# Fitting a minibinder to a Nif11-like leader peptide

How does a small protein cover an oily patch of helices bordered by acidic and polar side chains? It has to shield the hydrocarbon from water while leaving the groups at the rim with water or other partners. That is the problem posed by this target, a Nif11-like leader peptide family natural product from Acidobacteriota.

Target sequence: MSQRSVEILIGRLMTDEQFRDQFVGDRLQAIEGFLQSGYELTETEIAALRQTSTALWAEAAEQLDPRLRKASFTR

Starting minibinder, 81 residues: SRVREEFRRYENLIRILLGIAVQIEDEEEKRNFIDAIENAVVRYFREDLGFSEEEIEEVRREFHRLRLEVIREAARRAASQ

In silico complex, binder last:
Amino acid sequence: MSQRSVEILIGRLMTDEQFRDQFVGDRLQAIEGFLQSGYELTETEIAALRQTSTALWAEAAEQLDPRLRKASFTR
Amino acid sequence: SRVREEFRRYENLIRILLGIAVQIEDEEEKRNFIDAIENAVVRYFREDLGFSEEEIEEVRREFHRLRLEVIREAARRAASQ
């Protein structure tokens, strides 16, 4: 069932910076790699994921980057 | 509340995902995509952040607030074209 695959993909987008960067910079490769890991997406789901503009995604990814948020790290 | 504080960190991501979903023409697939976003968010808050079921209900309310905002925004853009 593709809904579970979508949930997993979204979970990676929330937590995995490397996957987010790939999704922004090489969207088709990120989707193909996800499918090759054994997950299933419908053609409609794939088309919707590909339609996300790179500029909008880059803004969202930048906001999630912990180095850029509150640049005052205290380590 | 800690729900609102933590949810705010992910709002832009969730808005983008909802923006993707509302462009799906098939109503059943659109609903399934939106449900998948909500389920992924709820799972993260429950399992990774350890929120209680009462707090998860607040997470769902925050999610539904964003869903309405995104739907209204999409409708306004369509009307202005």

Every structure and effect described here comes from computer prediction rather than measurement. Each design makes mutations in the best binder so far, the incumbent, and is compared with it.

## 1. N12D and E29Q

Binder Asn12 hydrogen-bonds to target Gln63, and binder Glu29 to target Thr44. The calculation is indifferent to N12D with E29Q, so the incumbent stays. Asp12 loses its bond and lies against target Ala60, near the like-charged Glu59, while Gln29 bonds to target Thr42. Small losses and gains may cancel.

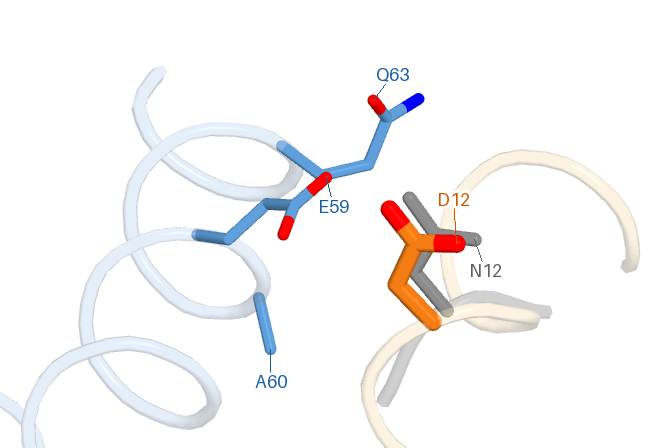
N12D beside target Glu59, Ala60 and Gln63, with the old side chain gray, the new one orange and target residues blue. These views use one predicted model apiece and draw its polar contacts as dashes; the text counts only contacts that most of the models share.

## 2. Y10F and L13D

Y10F and L13D change two residues of the binder's first helix that cover target Met14 and Leu64, with binder Leu13 also reaching target Trp57. The pair is strongly disfavored, and no reliable binding pose emerges. Burying aspartate's charge probably costs more than removing tyrosine's hydroxyl, though neither is tested alone.

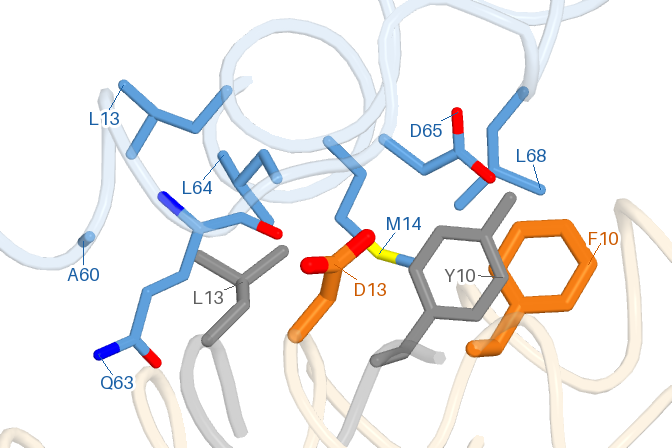
L13D and Y10F with target Leu13, Met14 and Leu64.

## 3. F33M and V41Y

On the binder's second helix, Phe33 rests against target Val6 and Glu45, and Val41 against target Met14. The calculation strongly disfavors F33M with V41Y. Both replacements keep the same partners, so the contacts do not explain the loss.

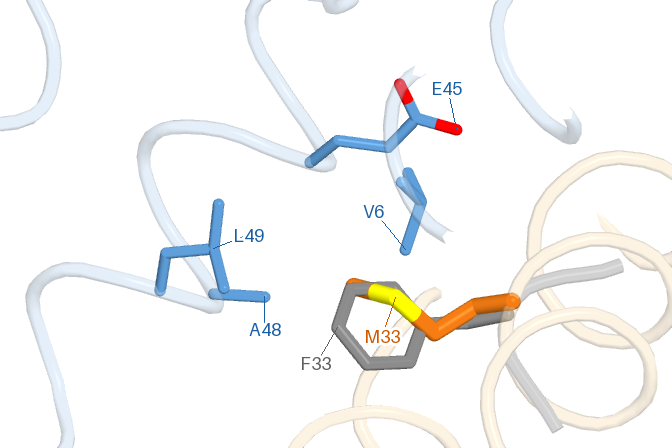
F33M among target Val6, Glu45, Ala48 and Leu49.

## 4. L13A and V41D

L13A shortens the leucine spanning target Met14, Trp57 and Leu64, while V41D replaces another neighbor of Met14. This design is disfavored. Ala13 retains only target Leu64, and Asp41 hardly reaches Met14, which suggests that this oily patch needs fuller nonpolar cover.

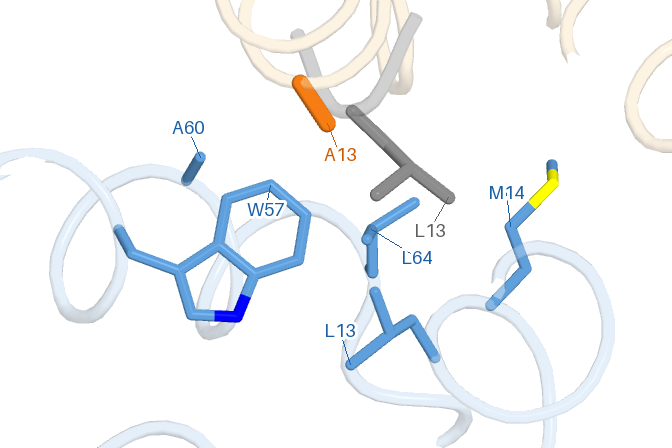
L13A with target Met14, Trp57 and Leu64.

## 5. L17R and E29S

Binder Leu17 touches target Ile10, and binder Glu29 bonds to target Thr44. Together, L17R and E29S are heavily disfavored. The binder can no longer be placed with confidence. Arginine's charge on a hydrophobic face is the likelier cause, although shortening Glu29 may contribute.

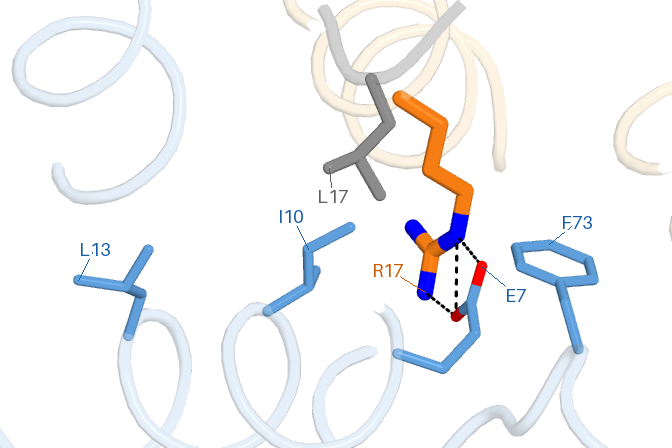
L17R with target Glu7, Ile10 and Leu13.

## 6. L13I and A36Q

L13I reshapes the leucine over target Met14, Trp57 and Leu64, and A36Q extends an alanine beside target Gln3, Val6 and Glu7. The calculation disfavors the combination. Gln36 hydrogen-bonds to the backbone of all three neighbors, but Ile13 trades target Met14 for target Leu13. Isoleucine's earlier branch may fit less well, and new hydrogen bonds need not repay the cost of displacing water.

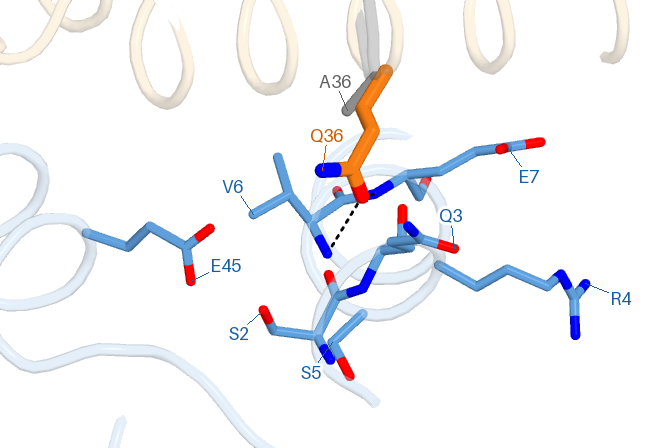
A36Q beside target Gln3, Val6 and Glu7.

## 7. I20V and Q23S

Late in the binder's first helix, Ile20 meets target Ala48 and Thr52, and Gln23 grazes target Gln51. I20V with Q23S is favored and becomes the incumbent. Val20 adds target Leu49, Ser23 only brushes target Ala48, and binder Arg8 gains a backbone hydrogen bond with target Gln63. Smaller side chains may let the helix settle closer.

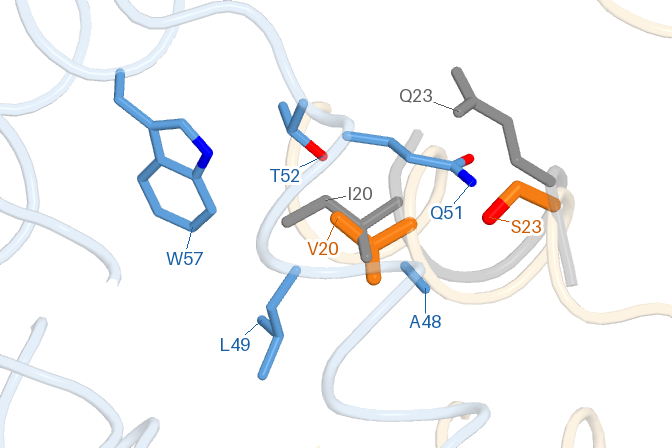
I20V and Q23S with target Ala48, Leu49, Gln51 and Thr52.

## 8. N32S and D35R

N32S and D35R alter second-helix residues that scarcely reach target Gln3. The calculation has no real preference, and neither is kept. Arg35 hydrogen-bonds to that glutamine while Ser32 stays peripheral. At this edge, water may be an equally good partner.

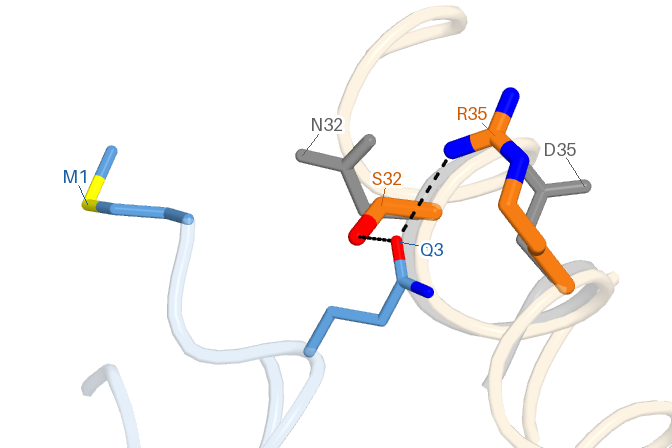
N32S and D35R near target Met1 and Gln3.

## 9. R8Q and I24V

Binder Arg8 has its backbone bond with target Gln63, and Ile24, in the binder's loop, touches target Thr44 and Ala48. R8Q with I24V is disfavored. The backbone bond survives, but Val24 loses target Ala48, and binder Glu29 loses a bond to target Thr42. The shorter side chain may loosen this end of the interface.

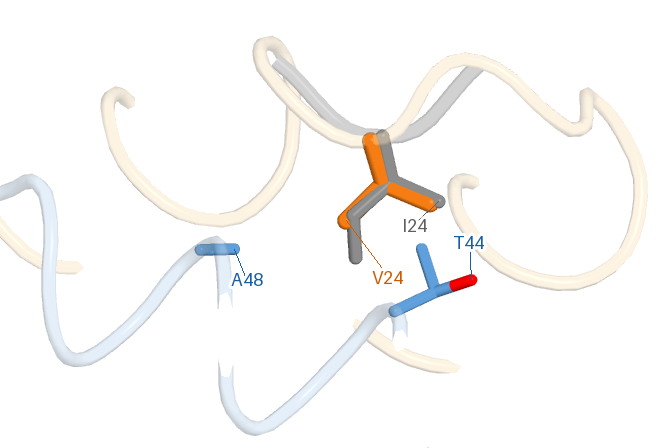
I24V beside target Thr44 and Ala48.

## 10. I16A and G19E

I16A trims a first-helix residue lying against target Leu56 and Trp57, and G19E adds a side chain where there is no lasting contact. The calculation favors this design, making it the incumbent. Ala16 keeps both partners, Glu19 leans on target Leu56, and binder Leu13 and Val20 gain target Ala60 and Trp57, respectively. A closer fit is plausible, and replacing glycine may also steady the helix.

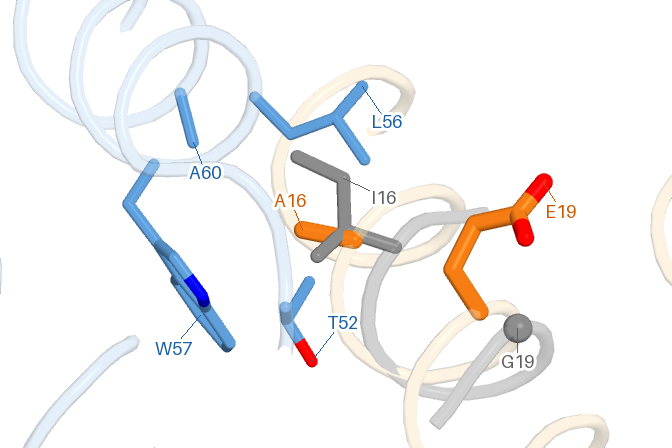
I16A and G19E with target Leu56, Trp57 and Ala60.

## 11. R8L and I24Y

R8L changes the residue with the backbone bond to target Gln63, while I24Y enlarges the loop residue on target Thr44 and Ala48. The pair is disfavored. The bond again persists, and Tyr24 adds target Glu45, but binder Phe33 loses that same glutamate. The new ring may be displacing a useful neighbor.

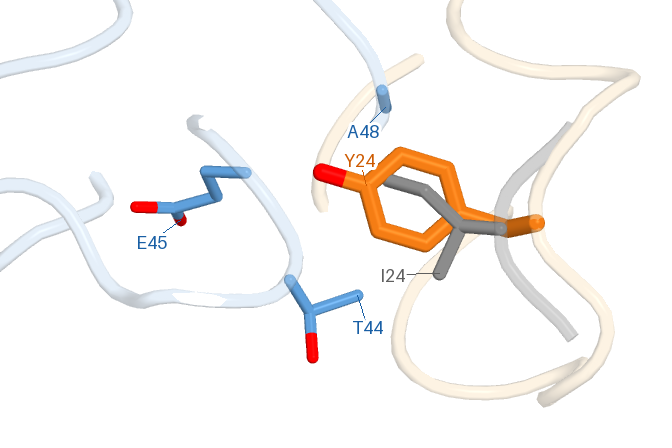
I24Y with target Thr44, Glu45 and Ala48.

## 12. A36L and A40M

Binder Ala36 now touches only target Val6, and binder Ala40 meets target Glu7 and Ile10. A36L with A40M comes out about level, leaving the incumbent in place. Leu36 adds target Gln3 and Glu7, and Met40 keeps the alanine's partners. Contacts lost by binder Ile24, Glu29 and Phe33 may offset the gain.

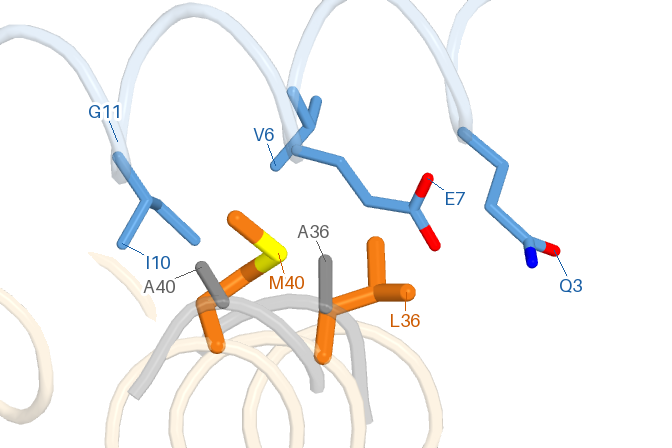
A36L and A40M with target Gln3, Val6, Glu7 and Ile10.

## 13. V20I and A36E

V20I restores isoleucine amid target Ala48, Leu49, Thr52 and Trp57, and A36E replaces the alanine on target Val6. The calculation disfavors this by a wide margin. Ile20 keeps all four partners, but Glu36 sits against target Glu7, which loses its hydrogen bond with binder Asn39. Charge repulsion is a likely cause, perhaps alongside crowding by Ile20.

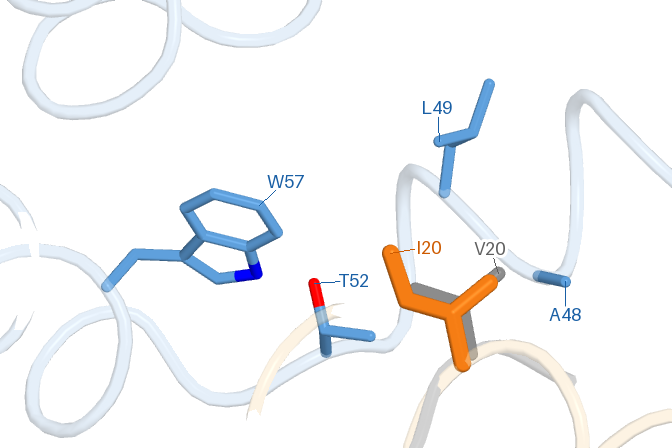
V20I among target Ala48, Leu49, Thr52 and Trp57.

## 14. A36Y and E62R

A36Y replaces the same alanine on target Val6, while E62R reverses a third-helix charge with no steady target partner. The design is favored, and both mutations enter the incumbent. Tyr36 covers target Gln3 and Val6, whereas Arg62 stays off the interface. The broad, uncharged ring probably helps, though an indirect effect of Arg62 remains possible.

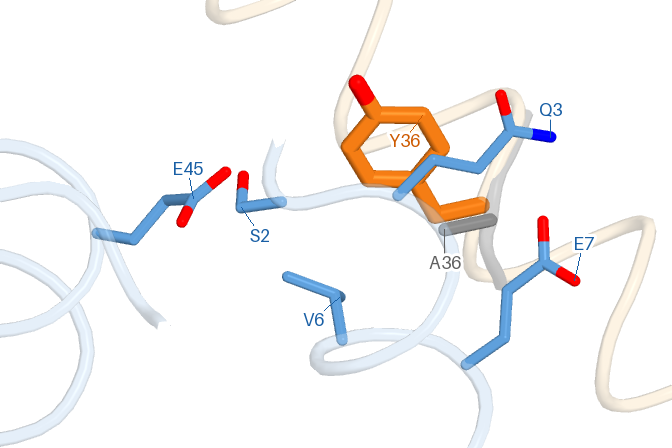
A36Y beside target Gln3, Val6 and Glu7.

## 15. A16L and V20M

Binder Ala16 faces target Leu56 and Trp57, and binder Val20 nestles among target Ala48, Leu49, Thr52 and Trp57. Enlarging both through A16L and V20M is strongly disfavored. Leu16 keeps its partners and Met20 swaps target Thr52 for Phe23, while binder Asn12 and Leu13 lose contacts. The added bulk may lever the helix away.

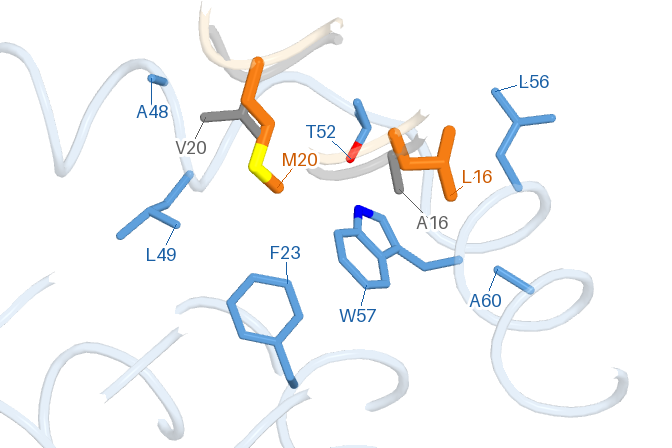
V20M and A16L with target Phe23, Leu49, Leu56 and Trp57.

## 16. N12F and N39D

Binder Asn12 touches target Ala60 and Gln63, and binder Asn39 hydrogen-bonds to target Glu7. The calculation disfavors N12F with N39D. Phe12 adds target Glu59, but Asp39 loses the bond and sets one carboxylate near another. That repulsion is plausible as a cause, though the phenylalanine may share responsibility.

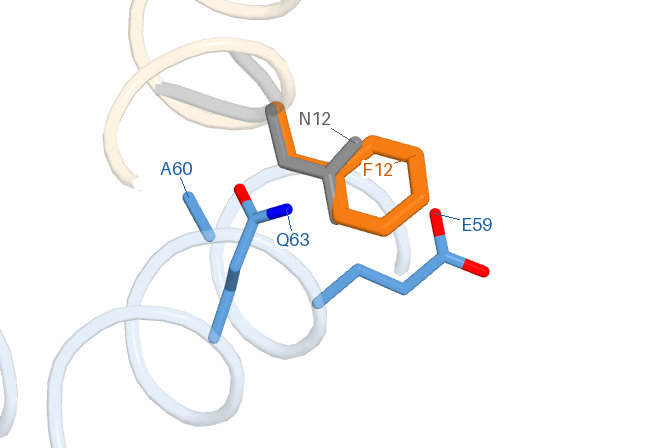
N12F beside target Glu59, Ala60 and Gln63.

## 17. N12V and Y44I

N12V replaces the asparagine on target Ala60 and Gln63, and Y44I removes a second-helix ring covering target Met14 and Thr15. This pair is disfavored. The old contacts remain, with Val12 adding target Glu59 and Ile44 adding target Gly11, so they offer no explanation. One possibility is that these beta-branched residues suit their helical sites poorly.

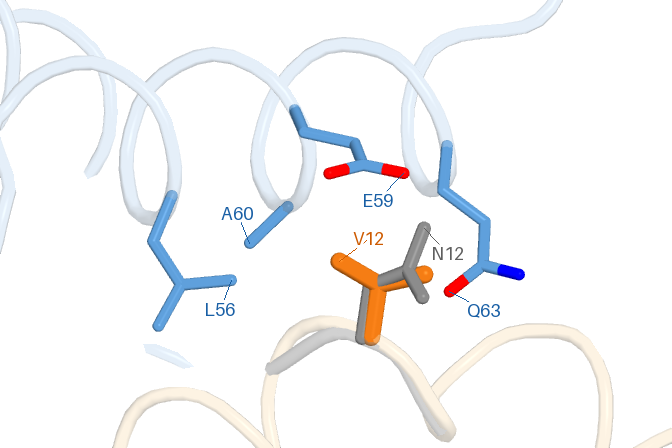
N12V with target Leu56, Glu59, Ala60 and Gln63.

## What this target wants

The best binder is design 14, which carries I16A, G19E, I20V, Q23S, A36Y and E62R. The calculation strongly favors it over the start and predicts its interface with confidence.

Final sequence: SRVREEFRRYENLIRALLEVAVSIEDEEEKRNFIDYIENAVVRYFREDLGFSEEEIEEVRRRFHRLRLEVIREAARRAASQ

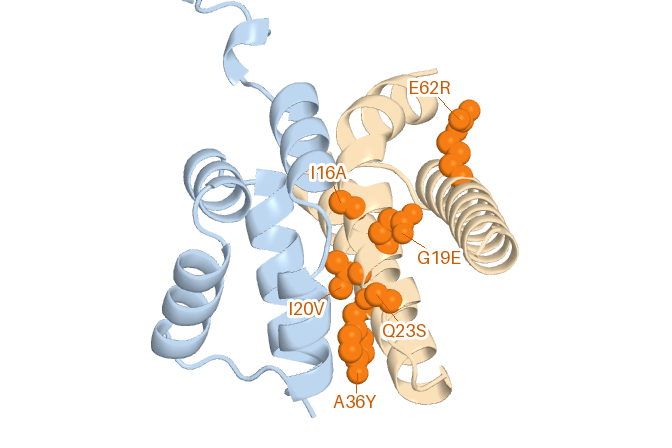
The final complex, with the target pale blue, the binder pale orange and side chains that differ from the start as orange spheres.

The predictions favor a hydrophobic center in which binder Tyr10, Leu13, Leu17, Ile37, Val41 and Tyr44 cover target Ile10, Met14, Trp57 and Leu64. Near target Trp57 they prefer compact side chains, alanine at binder position 16 and valine at 20, accompanied by Glu19 and Ser23. Toward the rim, they favor binder Ile24 in the loop, aromatic rings at 33 and 36 over target Val6, and neutral asparagines at 12 and 39 beside target Gln63 and Glu7.

Because the mutations come in pairs, each single-position preference is an inference. Taken together, the predictions argue against charge at binder positions 13, 17 and 41, extra bulk at 16 and 20, and acidic side chains at 36 or 39, where they would face target Glu7.